# Mutating a minibinder against a bacterial MIP18 family-like protein

The target is a bacterial MIP18 family-like domain-containing protein.

Target sequence: MREALREIIDPEIGLNVIQLGLIRNVRIEPDQVMIRMILTTPFCPYGPALIEMTRQKAEQALGIPAFIELGMEMWDFSMMEEGIDLGWGLY

Starting binder: SVRAHFRRLLSRPLVERYRRALRRVIRLIRAGEPLSEVELHSGEVEAGLARFLLRRGARHGYTTPRAERLARVVDEAQAALRAVRAAQ

Modelled complex:
């Protein structure tokens, strides 16, 4: 599942939801998966689309219903995946 | 292409969104308005993201007058935010 979520790119930043650290917690149960997700800012115009794409991709990857709950954490740069060389080493 | 990628990420609409957000924060700080922790943090994130994109663009040879103007606003916003944090 984690690798599948790397396909979901934030179009404003040009990094995926895993690279940005937007996936805060994953709870996999026998018949559903619950994902806690945040956005980089409260007013991200792409937020709803990123949330729905994340839900769909998780459901596709695991074959069970997926649900997204918005987290209360404020995003910061320390949440980004280690080894992100400001993007240029990746593309 | 790399150039097309940064042309999109540093396009007029996206640059103007950053500039508006950062100028609002600068204006509030200069007016002595109290800013909540959420407002301060959001301003720092917005400035940091703008800087991040500008650095990536420049490293790949994408520099424009629009990007240079954004960089100056980012400099001003970061200086103002640092001053507020230092006073806490």
């Amino acid at each position: 599942m984690r690798e599948a979520l790397r396909e979901i790119i934030d179009p404003e930043i040009g990094l995926n939801v895993i690279q940005l650290g937007l996936i805060r917690n994953v709870r996999i149960e026998p018949d559903q998966v619950m994902i806690r997700m945040i956005l980089t800012t409260p007013f991200c115009p792409y937020g709803p689309a990123l949330i729905e794409m994340t839900r769909q991709k998780a459901e596709q990857a695991l074959g069970i219903p997926a649900f997204i709950e918005l987290g209360m954490e404020m995003w910061d740069f320390s949440m980004m995946e280690e080894g992100i060389d400001l993007g240029w080493g990746l593309y | 292409s790399v150039r097309a990628h940064f042309r999109r990420l540093l396009s007029r609409p996206l640059v103007e969104r950053y500039r508006r957000a950062l100028r609002r924060v600068i204006r509030l700080i200069r007016a002595g308005e109290p800013l909540s922790e959420v407002e301060l943090h959001s301003g720092e994130v917005e400035a940091g993201l703008a800087r991040f994109l500008l650095r990536r663009g420049a490293r790949h040879g994408y520099t424009t007058p629009r990007a240079e103007r954004l960089a100056r606003v980012v400099d001003e916003a970061q200086a103002a935010l640092r001053a507020v944090r230092a006073a806490q």

All structures and binding changes here are computed predictions, not measurements.

## F to R at position 52

Q: Would this mutation be a step backward for the binder?

A: Yes, predicted binding worsens sharply. Binder F52, on helix 3, rests against target L15, whereas the arginine variant has no reliable bound structure. A charge probably suits this nonpolar patch poorly, and the starting design remains our baseline.

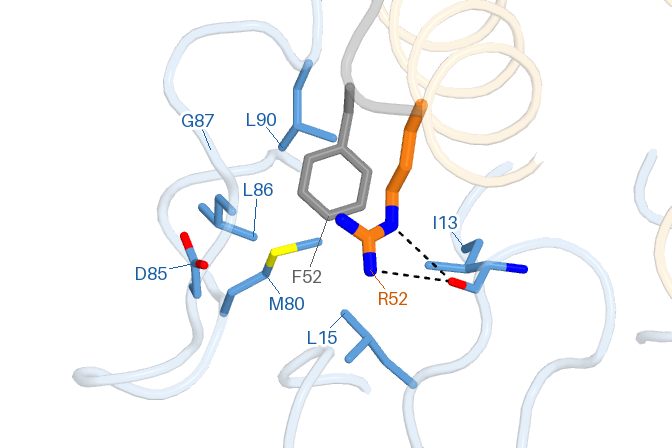
F to R at position 52 near target L15 and L86, with the old side chain gray, the new one orange and target residues blue. Throughout, dashed lines are the polar contacts of just the one model drawn; the text follows the consensus of the predictions, so the two can differ.

## F to M at position 52

Q: Does methionine here push affinity up or down?

A: Up, in the prediction. The side chain trades target L15 for target L86, perhaps because a flexible, nonpolar chain settles in more easily than a rigid ring. This becomes the baseline.

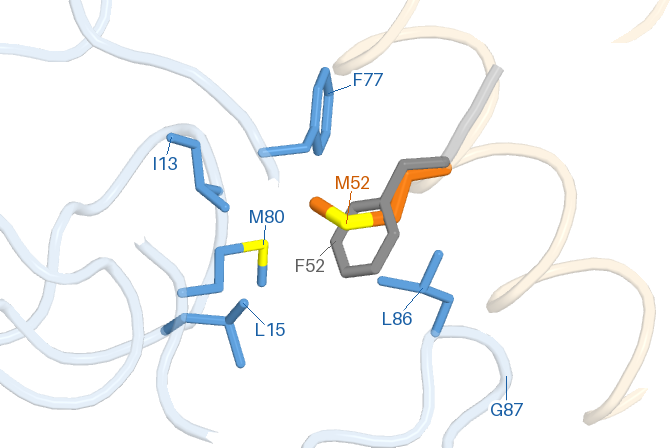
F to M at position 52, with target L15, F77 and L86.

## L to I at position 49

Q: Does this swap make the binder bind better?

A: No, it is predicted to bind worse. Both side chains reach from helix 3 to target I13, W75 and F77, so the contacts don't explain the loss. Isoleucine's branching near the backbone may suit the helix less well. L49 stays.

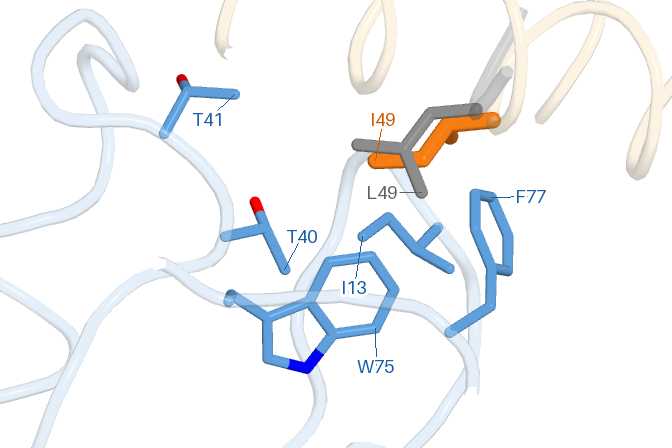
L to I at position 49, with target I13, W75 and F77.

## L to R at position 14, L to M at position 49, M to V at position 52

Q: Would these three mutations set the binder back?

A: Yes, modelled binding falls steeply. In the baseline, binder L14 on helix 2 touches target E12, while binder L49 and M52 cover nonpolar surface. The variant finds no convincing placement, and we can't single out a cause.

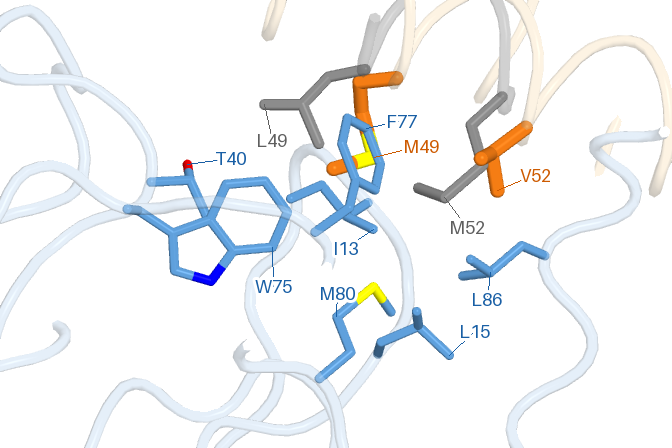
L to M at position 49 and M to V at position 52, with target W75, F77 and L86.

## S to N at position 42, H to F at position 60

Q: Which way does this helix 3 pair move affinity?

A: Down, by the calculation. Binder residue 42 shifts from target F43 to P42, and residue 60, previously without a steady partner, only grazes target D85. Binder V45 also loses target T41, which may contribute. Neither mutation is kept.

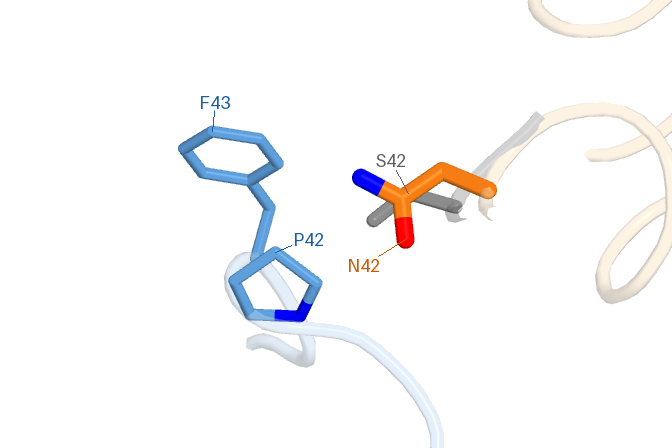
S to N at position 42, with target P42 and F43.

## V to L at position 45, L to V at position 49, R to E at position 56

Q: Does this trio improve binding?

A: No, predicted binding is far worse, with no dependable complex. Baseline V45 meets target T41 and W75, binder L49 shares that tryptophan, and binder R56 lies against target L86. Resizing two neighbors while reversing a charge may spoil the fit of helix 3.

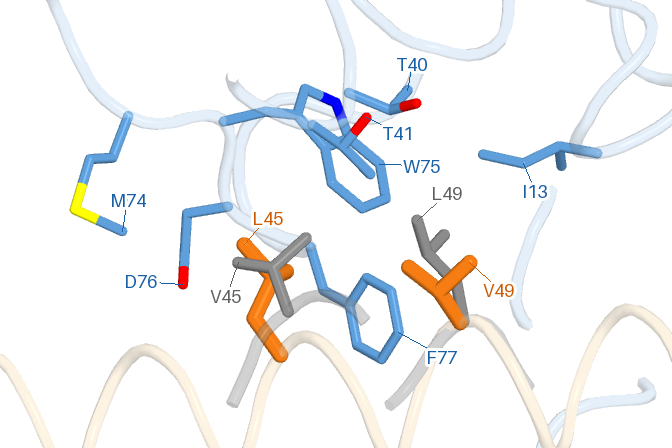
V to L at position 45 and L to V at position 49, with target T41, W75 and F77.

## R to A at position 17

Q: Would alanine here be a step backward?

A: Yes, computed binding worsens. Binder R17, on helix 2, forms a salt bridge with target E12 and leans on target P45. Short, uncharged alanine keeps neither contact, which likely explains the loss. R17 stays.

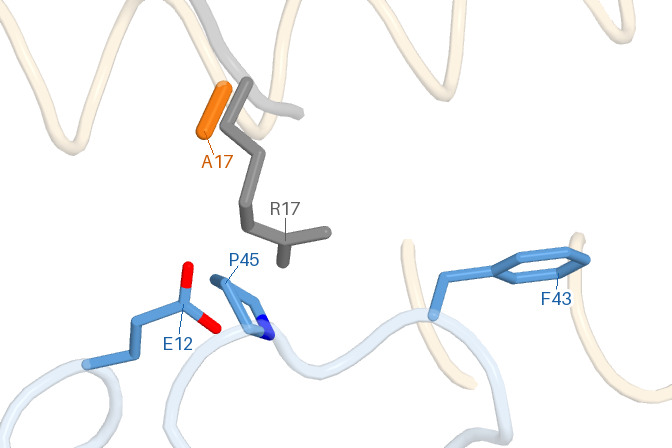
R to A at position 17, with target E12, F43 and P45.

## L to M at position 9, E to T at position 46, M to I at position 52

Q: Do you expect affinity to rise or fall?

A: It is predicted to fall a long way. Baseline L9, on helix 1, covers target E12, I13 and G14; binder E46 hydrogen-bonds to target T41; and binder M52 touches target L86. The variant's placement is too uncertain to say which contacts survive.

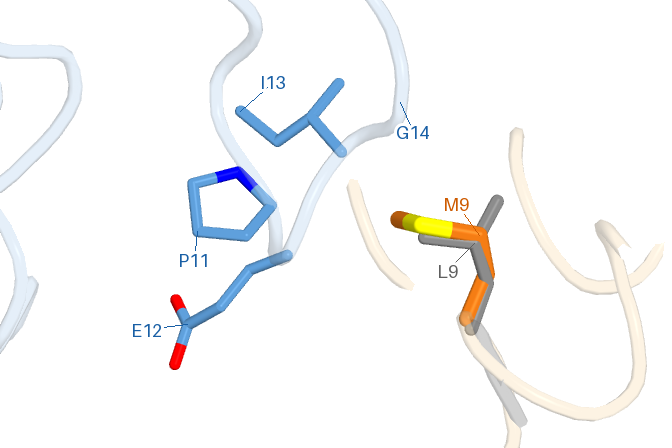
L to M at position 9, laid onto the baseline pose near target E12, I13 and G14.

## L to E at position 9, L to Y at position 49, R to L at position 56

Q: Does the binder hold on better with these?

A: No, much worse in the model, and no clear binding arrangement emerges. Binder E9 might repel target E12, binder Y49 might crowd target W75 and F77, and residue 56 might lose target L86. None is tested alone.

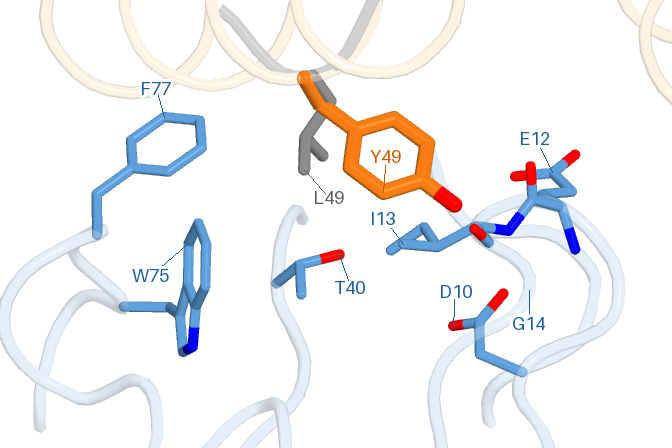
L to Y at position 49, laid onto the baseline pose near target I13, W75 and F77.

## M to Y at position 52

Q: Would tyrosine cost the binder ground?

A: Yes, predicted binding drops greatly. The side chain leaves target L86 for L15 and W88, so more partners need not mean a better fit. Since phenylalanine also trails methionine, a ring may be awkward here, with the polar hydroxyl a possible further cost. M52 stays.

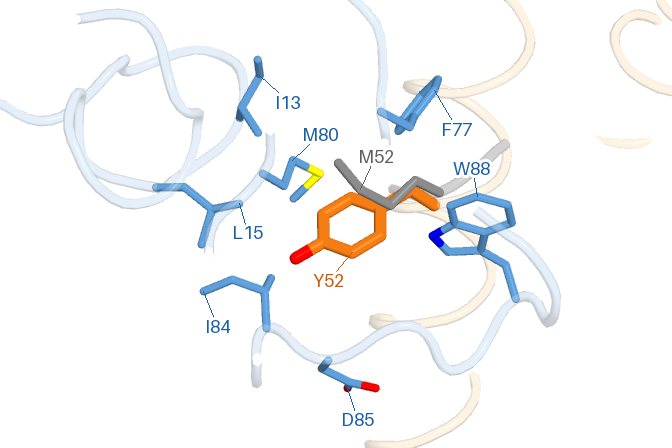
M to Y at position 52, with target L15 and W88.

## G to Q at position 48, G to A at position 57

Q: Does replacing these helix 3 glycines send affinity up or down?

A: Down, as modelled. Binder Q48 rests on target F77, which glycine only brushes, and binder M52 gains that ring too. Position 57 has no steady partner either way. These contacts don't explain the decline, and the baseline stands.

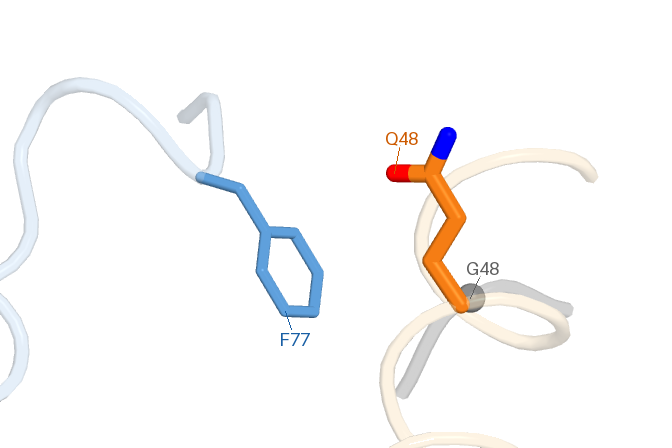
G to Q at position 48, with target F77.

## Y to F at position 18, H to Y at position 41, H to N at position 60

Q: Do these mutations strengthen binding?

A: No, computed binding is far weaker, without a trustworthy complex. Baseline Y18 skims target E12 and I13, and binder H60 lacks a steady partner. Binder H41 touches target M74 and hydrogen-bonds to the backbone of target W75, making its replacement a plausible but unproven cause.

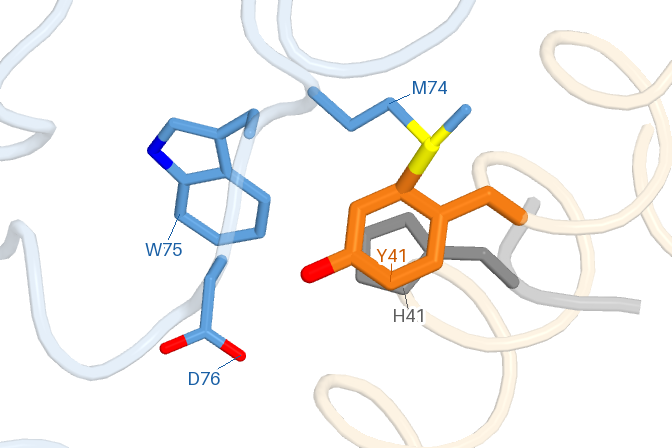
H to Y at position 41, with target M74 and W75.

## V to I at position 2, Y to F at position 18, R to E at position 56

Q: Would this set be a step backward?

A: Yes, a large one in predicted binding, and the binder can't be placed reliably. Baseline V2, on helix 1, makes no lasting contact, and Y18 very little. Replacing binder R56 beside target L86 could bring a negative charge near target D85, though that effect isn't isolated.

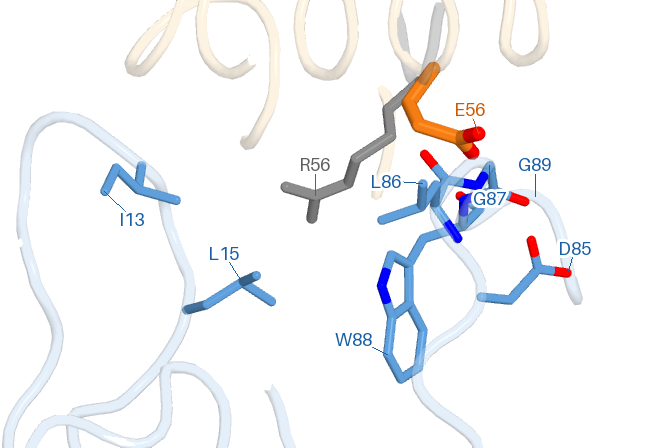
R to E at position 56, laid onto the baseline pose near target D85 and L86.

## E to M at position 37, L to V at position 49, H to L at position 60

Q: Where do these helix 3 mutations take affinity?

A: Far down, the prediction says, leaving no credible bound structure. Of the original three, only binder L49 steadily engages the target. Valine may be too short to span target I13, W75 and F77, although the other mutations could contribute.

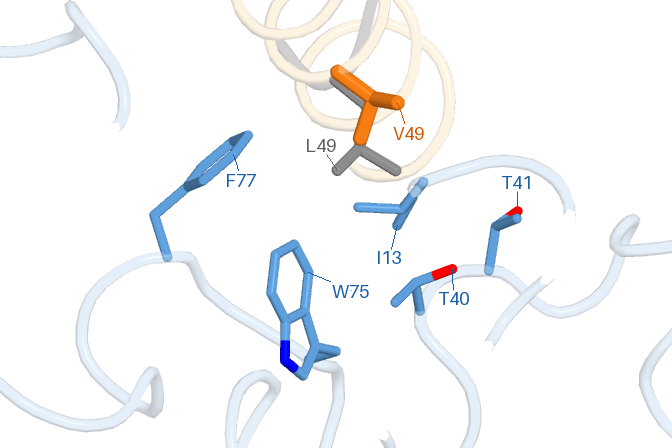
L to V at position 49, with target I13, W75 and F77.

## H to R at position 5, L to H at position 14

Q: Does this pair make the binder bind better?

A: Yes, predicted binding goes up. Binder residue 5, on helix 1, loses a faint contact with target G14. Binder H14 keeps leucine's contact with target E12 and adds a hydrogen bond to target Y46, which leucine's side chain cannot make. That may help, but the gain belongs to the pair, and both join the baseline.

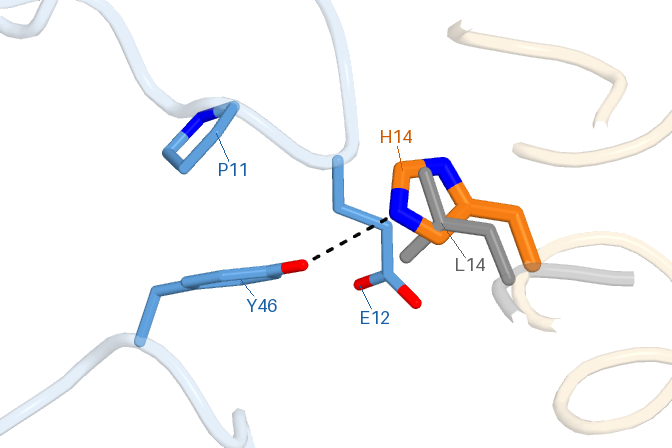
L to H at position 14, with target E12 and Y46.

## E to D at position 16, A to F at position 21, G to Q at position 48

Q: Would these mutations set the binder back?

A: No, they are a predicted step forward, and all three enter the baseline. On helix 2, residue 16 still has no steady partner, while F21 reaches target F43, which alanine does not. Binder Q48 again turns a glancing touch on target F77 into packing.

Elsewhere, binder S42 and M52 gain target T41 and L90, respectively. Binder R55 loses target Y91, binder R56 loses target I13 and L15, and binder E46 nears the like-charged target E12. The new aromatic contact is a tempting explanation, since Q48 also appears in a losing variant, but nothing isolates it.

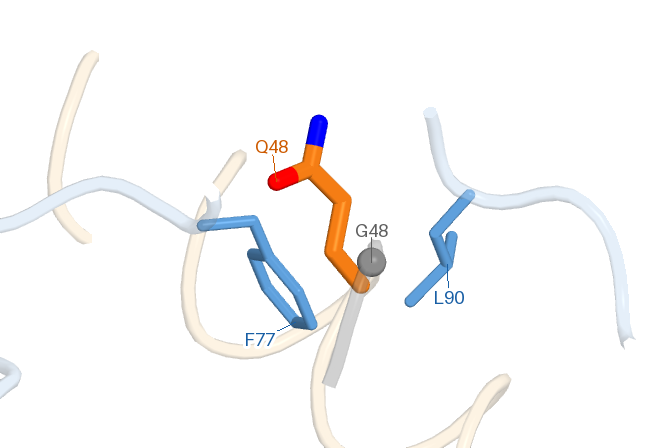
G to Q at position 48, with target F77 and L90.

## E to K at position 46, Q to R at position 48

Q: Do two positive charges push affinity up or down?

A: Sharply down, by prediction. Binder K46 gains a salt bridge with target E12 but lacks glutamate's hydrogen bond to target T41, while residue 48 still meets target F77. Binder H14 loses its contact with target E12, and binder R17 loses both its salt bridge and its bond to the backbone of target F43.

Lysine may be competing with R17 for the same charge. New contacts from binder R17 to target Y46, and binder V38 to target P42 and F43, apparently don't compensate. The baseline stands.

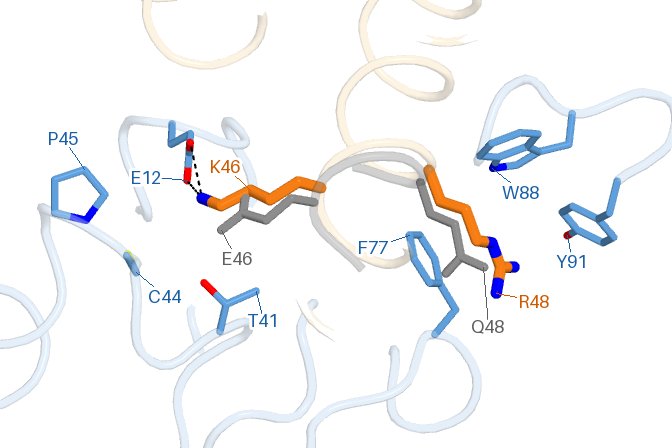
E to K at position 46 and Q to R at position 48, with target E12, T41 and F77.

## V to A at position 45, Q to R at position 48, R to V at position 55

Q: Does this combination improve binding?

A: No, expected binding is much worse, with no well-defined complex. Baseline V45 contacts target T40, T41 and W75; binder Q48 meets target F77; and binder R55 hydrogen-bonds to the backbone of target W88. Shortening residues 45 and 55 may remove useful contacts, though R48 could also matter. None is kept.

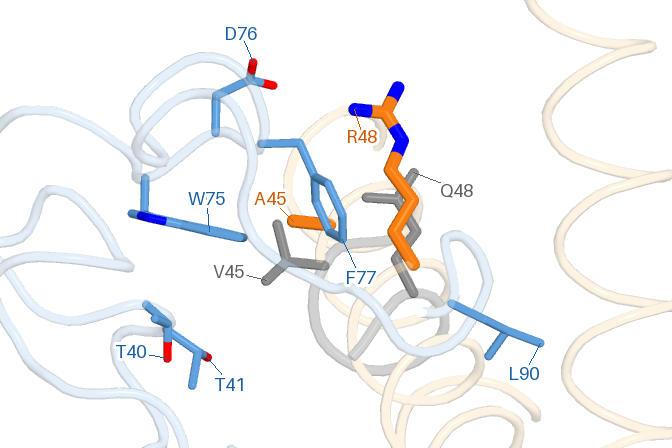
V to A at position 45 and Q to R at position 48, with target T41, W75 and F77.

## What this target wants from a binder

The best design is predicted to bind far better than the start. It carries R5, H14, D16, F21, Q48 and M52.

Final binder: SVRARFRRLLSRPHVDRYRRFLRRVIRLIRAGEPLSEVELHSGEVEAQLARMLLRRGARHGYTTPRAERLARVVDEAQAALRAVRAAQ

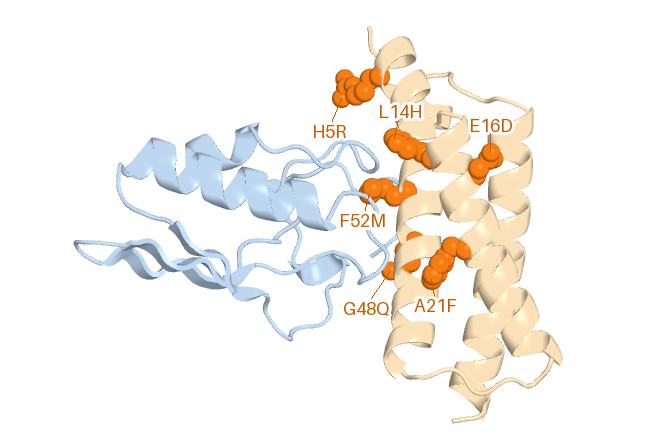
The final complex, with the target pale blue, the binder pale orange and mutated side chains as orange spheres.

The predictions favor a nonpolar face on binder helix 3: leucine at 49 against target I13, W75 and F77, and flexible methionine at 52, which ends up against target L90. On helix 2, they favor arginine at 17, paired with target E12. Single mutations support all three choices.

Evidence from combined mutations is less direct. It favors hydrogen-bonding histidine at 14 and an aromatic ring at 21, while keeping the binder's nonpolar L9 and V45 and the hydrogen bonds from its H41, E46 and R55.

The predictions disfavor arginine or tyrosine at 52, isoleucine at 49 and alanine at 17. They also disfavor positive charges at 46 and 48 together, where a new salt bridge comes with the loss of an existing one.